# Designing a minibinder against a Chloroflexota sensor histidine kinase

The target is a response regulator receiver sensor signal transduction histidine kinase from Chloroflexota, possibly just one domain of it.

Target sequence: MRILYVEDNPANISLLQRVARMGGHEVLYYNEGEKALENFASDNPDLILMDLQLAGKMGGLDVVRKLRSDGVSKPIVAVTAYAMMGDKERCLEAGCDAYLSKPLPVAELVEMVSMYQEKVNAAAAAATASAPTPEKPAVTTAPEKNNRCARCRSEAGSCS

Starting binder: MKSKSKKRRARRNFVYQMMEAYQEMQEEMEQNPGDSDKQKEIIEEYMKRFDKIEKEYEKMMKQ

The two are predicted to dock like this:
């Protein structure tokens, strides 16, 4: 999986690079949002980690809004020091899919990278192996075995 | 030897050791606010520790 990290702190970049090597992932990084945008189409990452407090003219959310405006649907994880200060709501409105609080939570970072790798693997498997799946008959859906709670219906809404 | 169990232990040890080292680095950097030369020194020192943690992970994965 190819991961784009927009971050200017070399310790944070190094941490992600080591987590990525553990999982066999590639990391591309930029210290500025504008450079990430300029190279985005060529880089074609599978996952974006976006520091919201970037040096330069563009903040991280400005980059996210630009990516979404350009039609990018790839997962974007915001990285923020101020999650409790309403940044979560702003991230969702800008188009982020998730967020991580600074200092980077190593265990959550490892889990998140693994989860998105599984999504990428599942999408790739579906694209290459979809031919054997579509012929399954829609036969054994057995809604008739599904009794709508008959006891609940007879007790006029007092059923717990 | 149970390779799944070793893989889980190796990953768990990596995560815990990196968490501890990263937290210690942050604390040292917080003791030196605004001193960019000192903070660079701290980061370089801890990158050596991160290297050791990563090598230990690789060693555990090799059996």
């Amino acid at each position: 999986m190819r991961i784009l990290y927009v971050e200017d702190n070399p310790a944070n970049i190094s941490l992600l690079q080591r987590v990525a090597r553990m999982g066999g992932h590639e990391v591309l990084y930029y210290n500025e949002g504008e450079k990430a945008l300029e190279n985005f189409a060529s880089d074609n990452p599978d996952l974006i980690l976006m520091d919201l407090q970037l040096a330069g003219k563009m903040g991280g959310l400005d980059v996210v809004r630009k990516l979404r405006s350009d039609g990018v649907s790839k997962p974007i994880v915001a990285v923020t020091a101020y999650a409790m200060m309403g940044d979560k709501e702003r991230c969702l409105e800008a188009g982020c899919d998730a967020y991580l609080s600074k200092p980077l939570p190593v265990a959550e970072l490892v889990e998140m990278v693994s989860m998105y790798q599984e999504k990428v693997n599942a999408a790739a498997a579906a694209a290459t192996a979809s031919a054997p799946t579509p012929e399954k008959p829609a036969v054994t859906t057995a809604p008739e075995k599904n009794n709508r709670c008959a006891r609940c219906r007879s007790e006029a809404g007092s059923c717990s | 030897m149970k390779s799944k169990s070793k893989k889980r232990r190796a990953r768990r040890n990596f995560v815990y050791q990196m968490m501890e080292a990263y937290q210690e680095m942050q604390e040292e950097m917080e003791q030196n606010p605004g001193d960019s030369d000192k903070q660079k020194e701290i980061i370089e020192e801890y990158m050596k520790r991160f290297d050791k943690i990563e090598k230990e992970y690789e060693k555990m994965m090799k059996q």

Every structure and binding outcome here is a computed prediction, not a measurement.

## 1. Binder positions 14 and 54

Changing phenylalanine 14 to tryptophan and glutamate 54 to tyrosine gives a large predicted loss. In the starting binder, Phe14 lies against the target's Arg18, Val19 and Met22, while Glu54 forms salt bridges with its Arg18 and Arg21. The mutant has no reliable bound model. Extra bulk or the missing charge could be responsible, and the starting design remains the parent sequence.

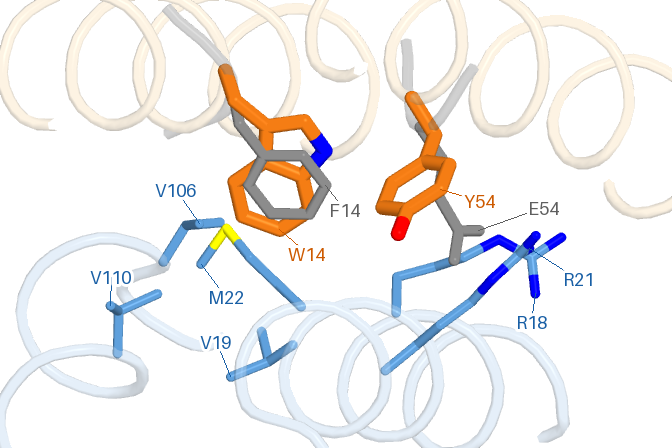
Phenylalanine 14 to tryptophan and glutamate 54 to tyrosine near target Arg18, Val19, Arg21 and Met22, with old side chains gray, new ones orange and target residues blue. Each close-up shows one of several predicted models, with close polar atoms joined by dashes; only those that persist from model to model count as bonds in the text.

## 2. Binder positions 43 and 50

Isoleucine 43 to leucine with phenylalanine 50 to arginine also brings a large predicted loss. Ile43 normally touches the target's Ala11, and Phe50 rests on its Arg18. Placing a positive charge beside that arginine is a plausible problem, though the mutant cannot be placed with enough certainty to check.

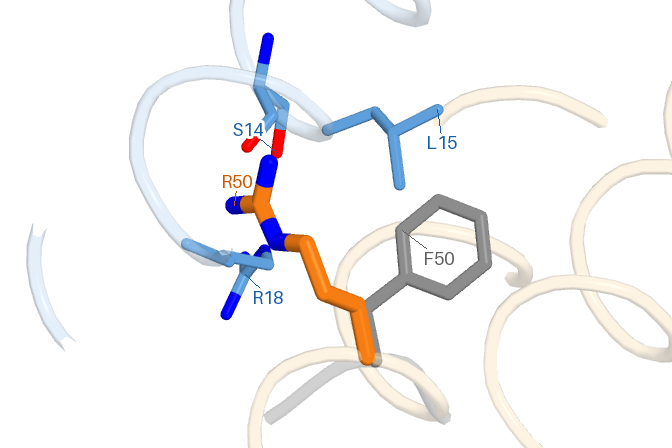
Phenylalanine 50 to arginine, overlaid on the parent's pose, with target Ser14, Leu15 and Arg18.

## 3. Binder positions 15 and 57

The mutant carrying valine 15 to glycine and tyrosine 57 to phenylalanine suffers a large predicted loss. No dependable complex emerges. In the parent sequence, Val15 meets target Ala107 and Val110, and Tyr57 meets target Met22. Glycine removes a hydrophobic side chain and tends to destabilize helices, making it the likelier culprit.

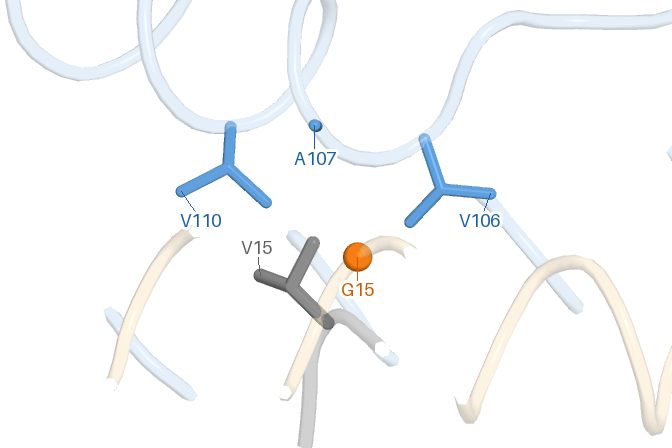
Valine 15 to glycine beside target Val106, Ala107 and Val110.

## 4. Binder positions 15 and 22

With valine 15 to alanine and tyrosine 22 to aspartate, the result is a large predicted loss. The binder's Tyr22 hydrogen-bonds to target Asn12 and covers Leu15, Pro103 and Leu104. Both substitutions take away nonpolar surface, and aspartate brings a charge to a mostly hydrophobic patch. Either might explain why no convincing pose is found.

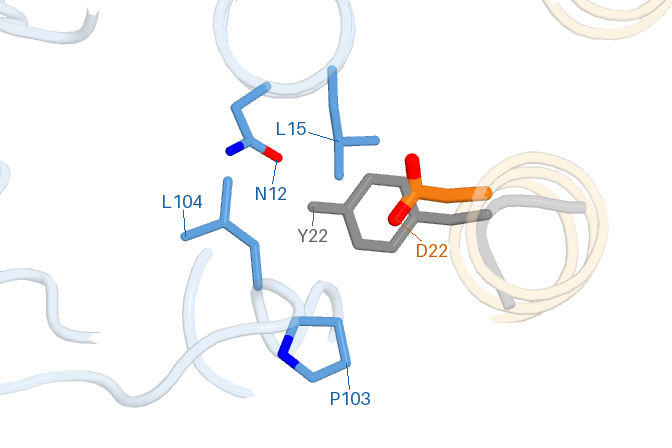
Tyrosine 22 to aspartate among target Asn12, Leu15, Pro103 and Leu104.

## 5. Binder positions 22 and 50

Tyrosine 22 to glutamate and phenylalanine 50 to leucine leave predicted binding about level. Glu22 gives up target Asn12 and Leu15 but keeps Pro103 and hydrogen-bonds to the Leu104 backbone. Leu50 reaches target Ser14 and Leu15 as well as Arg18, and the binder's Met18 joins the interface.

These additions may offset what is lost, so an acid at 22 can be tolerated in some settings. The parent sequence is unchanged.

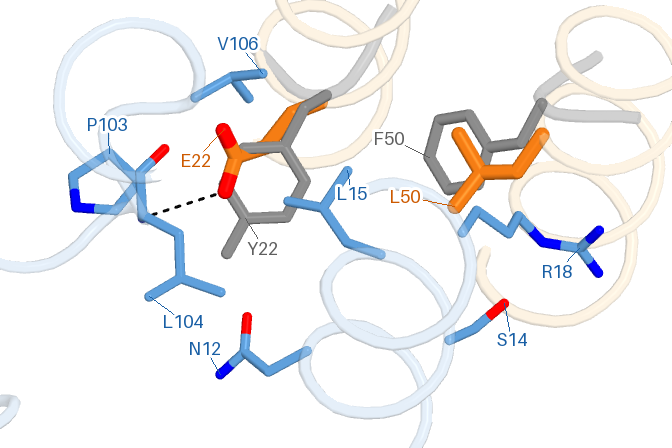
Tyrosine 22 to glutamate and phenylalanine 50 to leucine, with target Ser14, Leu15, Arg18, Pro103 and Leu104.

## 6. Binder positions 47 and 57

Methionine 47 to leucine plus tyrosine 57 to phenylalanine produces a predicted gain. Met47 sat against target Ser14, whereas Leu47 only grazes that area, and Phe57 keeps the contact with target Met22. Elsewhere, binder Val15 reaches Met22 and binder Tyr22 hydrogen-bonds to the target's Leu104 backbone.

The substituted residues' own contacts do not explain the gain, although the binder may be settling differently. Both substitutions enter the parent sequence. Phe57 is evidently acceptable, which strengthens the case against glycine in mutant 3.

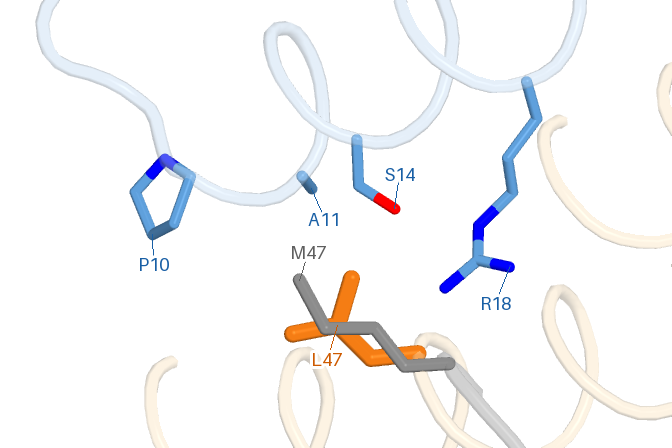
Methionine 47 to leucine near target Pro10, Ala11, Ser14 and Arg18.

## 7. Binder positions 15 and 43

Predicted binding hardly moves with valine 15 to threonine and isoleucine 43 to phenylalanine. Thr15 keeps target Ala107 but loses Met22 and Val110, while Phe43 extends from Ala11 to the target's Pro10 and Ser14. The effects may cancel. Threonine is branched like valine, which could be why it fares better than glycine or alanine. Neither substitution is kept.

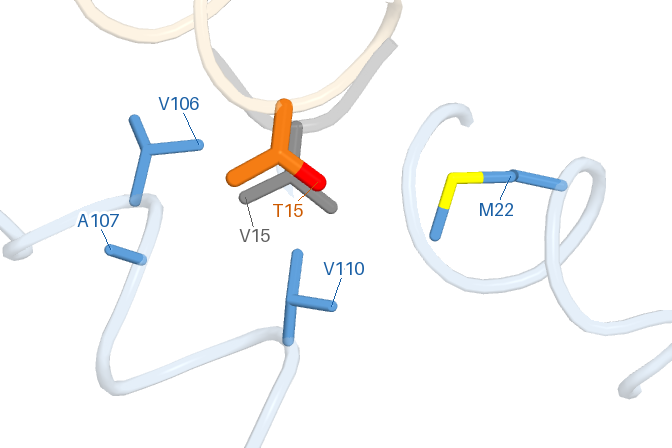
Valine 15 to threonine, with the old binder overlaid on the new pose, near target Met22, Ala107 and Val110.

## 8. Binder positions 11, 26 and 43

Combining arginine 11 to lysine, glutamine 26 to valine and isoleucine 43 to phenylalanine yields essentially no predicted change. Lys11 and Val26 preserve the contacts with target Met22 and Pro103, respectively. Phe43 again spreads over target Pro10, Ala11 and Ser14, but binder Tyr22 loses its hydrogen bond to the Leu104 backbone. The parent sequence stays as it is.

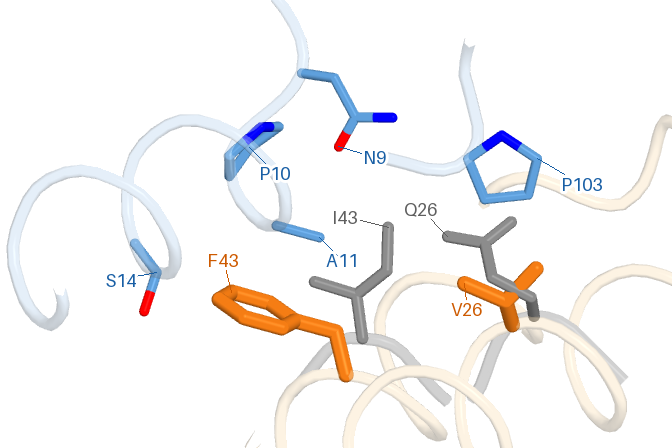
Isoleucine 43 to phenylalanine and glutamine 26 to valine, with target Pro10, Ala11, Ser14 and Pro103.

## 9. Binder positions 51 and 54

Aspartate 51 to glutamate together with glutamate 54 to lysine causes a large predicted loss. Both original acids pair with target Arg18, and Glu54 also pairs with Arg21. The first substitution keeps its charge, but the second reverses it next to those arginines. Repulsion is a reasonable inference, with no trustworthy pose to confirm it.

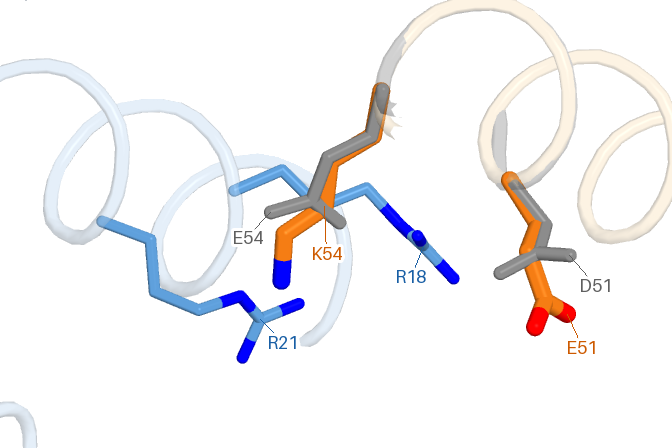
Glutamate 54 to lysine and aspartate 51 to glutamate, overlaid on the parent's pose, with target Arg18 and Arg21.

## 10. Binder positions 11, 19 and 54

Arginine 11 to methionine, methionine 19 to tyrosine and glutamate 54 to tyrosine add up to a large predicted loss. The mutant's placement is unresolved. In the parent sequence, Arg11 touches target Met22 and Met19 touches target Val106. As in mutant 1, Tyr54 cannot replace the salt bridges to the target's arginines, though the other substitutions may contribute.

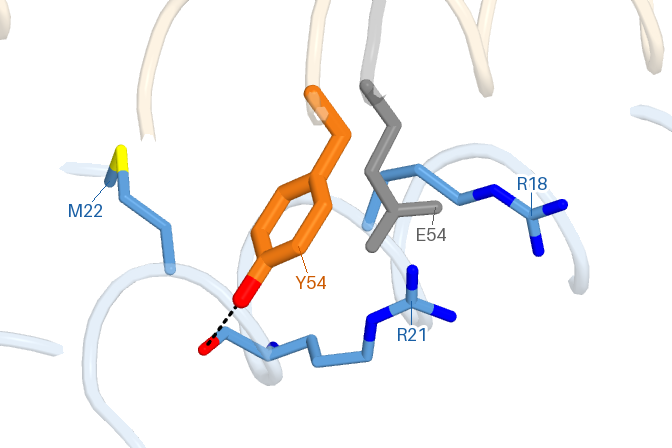
Glutamate 54 to tyrosine near target Arg18, Arg21 and Met22.

## 11. Binder positions 22 and 57

A mutant with tyrosine 22 to arginine and phenylalanine 57 to tyrosine shows a large predicted loss. Arg22 keeps the contacts with target Leu15, Pro103 and Leu104 but drops the hydrogen bond to Asn12. Tyr57 still meets target Met22. Farther away, binder Val15 loses target Met22 and Val110, and binder Ile43 loses Ala11.

Arginine may seat the helix less well, but these changes only partly account for so steep a drop.

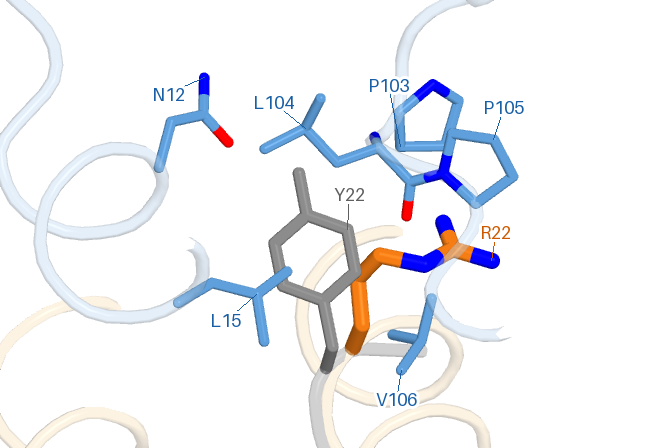
Tyrosine 22 to arginine among target Asn12, Leu15, Pro103 and Leu104.

## 12. Binder positions 22, 25 and 26

Tyrosine 22 to tryptophan, methionine 25 to tyrosine and glutamine 26 to leucine deliver a predicted gain. Trp22 lies across target Ala11, Asn12, Leu15 and Val106 and retains the hydrogen bond to the Leu104 backbone. Tyr25 takes over the contact with target Ala11, and Leu26 the one with Pro103.

The broad indole ring and the nonpolar leucine plausibly suit this hydrophobic surface, though their contributions are not separated. All three substitutions join the parent sequence.

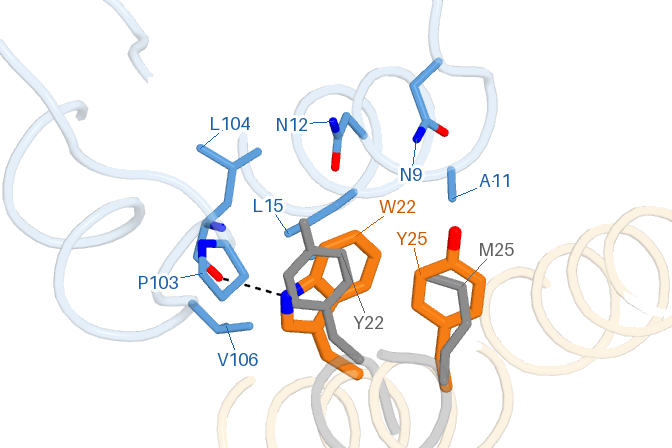
Tyrosine 22 to tryptophan and methionine 25 to tyrosine, with target Ala11, Asn12, Leu15, Leu104 and Val106.

## 13. Binder positions 22 and 46

Changing tryptophan 22 to tyrosine and tyrosine 46 to tryptophan leads to a large predicted loss. Tyr22 recovers the hydrogen bond to target Asn12 but loses Ala11, Val106 and the bond to the Leu104 backbone. Trp46 touches target Ala11, where Tyr46 had no stable contact. This suggests that Trp22 matters, although Trp46 could also be unfavorable here.

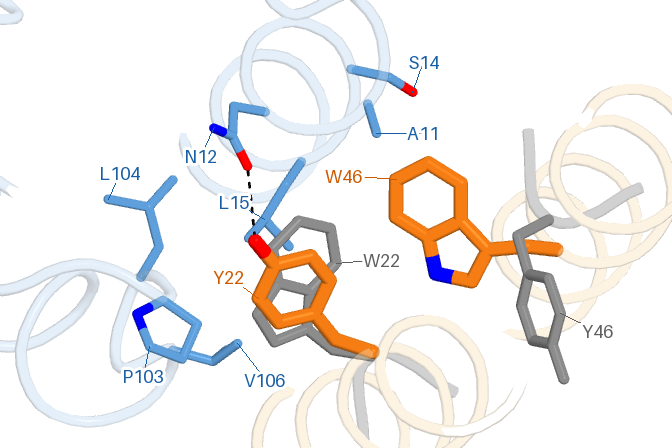
Tryptophan 22 to tyrosine and tyrosine 46 to tryptophan, with target Ala11, Asn12, Leu15, Leu104 and Val106.

## 14. Binder positions 19, 25 and 47

A large predicted loss follows methionine 19 to tyrosine, tyrosine 25 to arginine and leucine 47 to threonine. No credible bound arrangement is obtained. Flexible Met19 had fitted against target Val106 and Ala107, where a rigid ring may be awkward. Arg25 also brings charge near target Ala11, and threonine favors helices less than leucine, so the cause remains open.

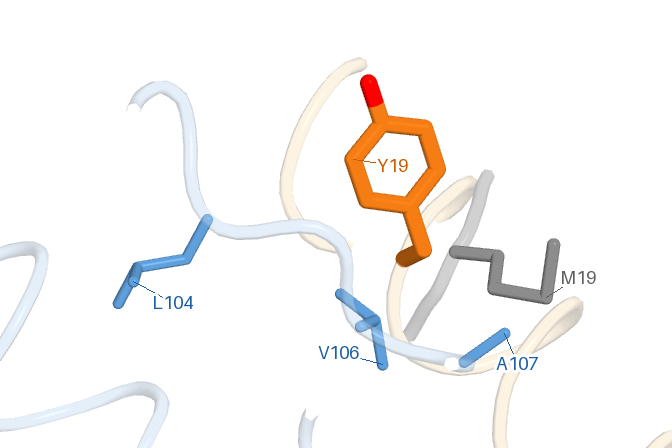
Methionine 19 to tyrosine beside target Leu104, Val106 and Ala107.

## 15. Binder positions 50 and 54

Pairing phenylalanine 50 to tyrosine with glutamate 54 to lysine means a large predicted loss. Both original residues contact target Arg18, and the mutant has no well-defined pose. The added hydroxyl may play a part, but the charge reversal shared with mutant 9 is the simpler explanation.

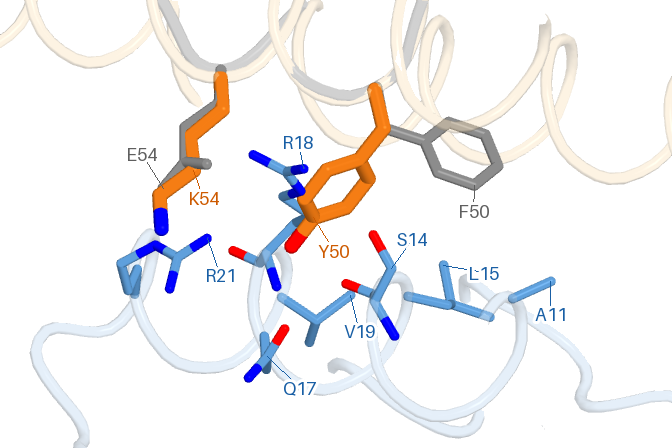
Phenylalanine 50 to tyrosine and glutamate 54 to lysine, overlaid on the parent's pose, with target Ser14, Arg18 and Arg21.

## 16. Binder positions 14 and 19

Phenylalanine 14 to tyrosine and methionine 19 to tryptophan register a predicted loss, milder than the previous one. Tyr14 keeps target Met22 but loses Arg18 and Val19, while Trp19 keeps target Val106 but loses Ala107. The larger side chains touch less of the target, suggesting a poorer fit that new contacts from binder Met18, Tyr46 and Phe50 do not make up for.

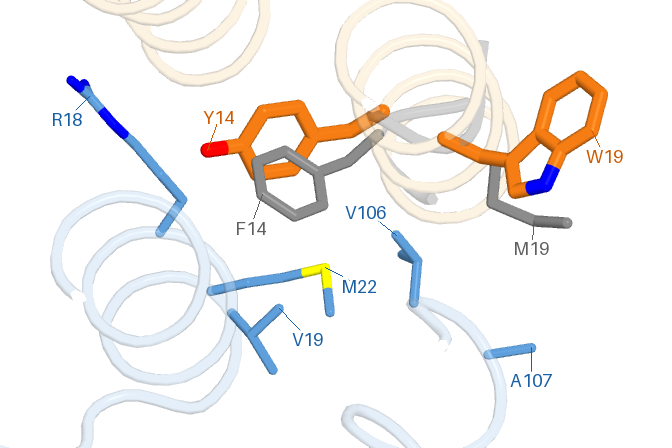
Phenylalanine 14 to tyrosine and methionine 19 to tryptophan, with target Arg18, Val19, Met22, Val106 and Ala107.

## 17. Binder positions 43 and 50

Isoleucine 43 to phenylalanine with phenylalanine 50 to glycine gives a predicted gain. The binder shifts on the target. Phe43 covers target Pro10 and Ala11, where isoleucine only brushed Pro10, and the backbone of Gly50 hydrogen-bonds to target Arg18. Binder Tyr46 now lies against Ala11 and hydrogen-bonds to its backbone.

Removing the ring at 50 may let the helix approach more closely. Phe43 brought no net gain in mutants 7 and 8, but it could matter in this pairing. Both substitutions pass into the parent sequence.

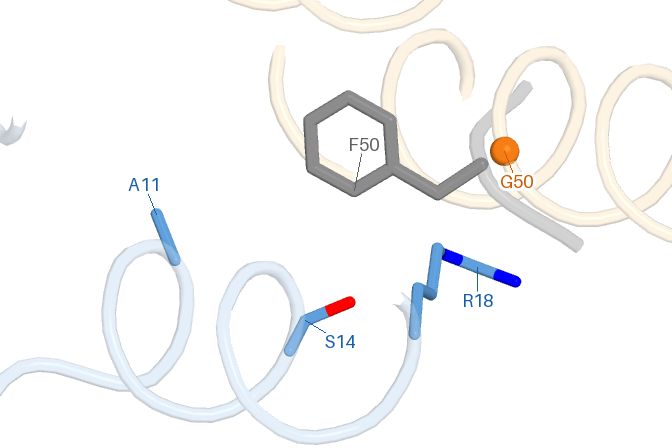
Phenylalanine 50 to glycine near target Ala11, Ser14 and Arg18.

## 18. Binder positions 7, 27 and 46

Lysine 7 to glutamate, glutamate 27 to arginine and tyrosine 46 to tryptophan leave the prediction roughly unchanged. Positions 7 and 27 make no lasting target contact before or after. Trp46 trades target Ala11 for a hydrogen bond to Ser14 and packing against Leu15 and Arg18, apparently an even exchange. None of these substitutions is carried forward.

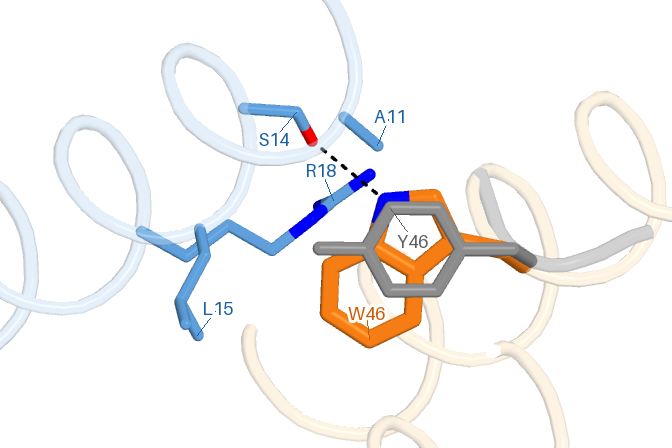
Tyrosine 46 to tryptophan, with target Ala11, Ser14, Leu15 and Arg18.

## What the predictions favor

The best design is mutant 17, which has a confidently modelled interface and a large predicted gain over the start. It carries the substitutions that give Trp22, Tyr25, Leu26, Phe43, Leu47, Gly50 and Phe57.

Final binder: MKSKSKKRRARRNFVYQMMEAWQEYLEEMEQNPGDSDKQKEIFEEYLKRGDKIEKEFEKMMKQ

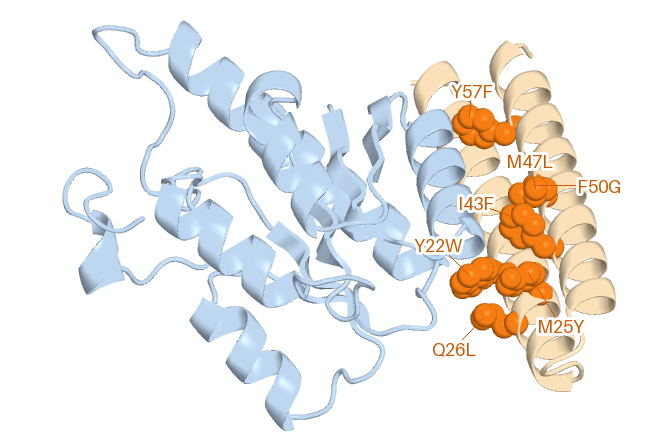
The final complex, with the target pale blue, the binder pale orange and side chains that differ from the start as orange spheres.

On the binder's first helix, the predictions favor well-fitted hydrophobic side chains. Trp22 spans the patch around target Leu15, Leu104 and Val106, flanked by Tyr25 on Ala11 and Leu26 on Pro103. Phe14 covers target Arg18, Val19 and Met22, branched Val15 meets Ala107 and Val110, and flexible Met19 meets Val106.

On the second helix, they favor acids at 51 and 54 facing target Arg18 and Arg21. Glycine at 50, alongside Leu47, lets the binder's backbone hydrogen-bond to Arg18. The aromatic Phe43 and Tyr46 cover the area around target Ala11, and Phe57 rests on target Met22.

The substitutions to avoid are those that recur in predicted losses: removing the acid at 54, enlarging 14 or 19, and shrinking 15 to glycine or alanine. Arginine at 22, 25 or 50 also appears only in predicted losses. Because every mutant combines substitutions, these single-position preferences remain inferences.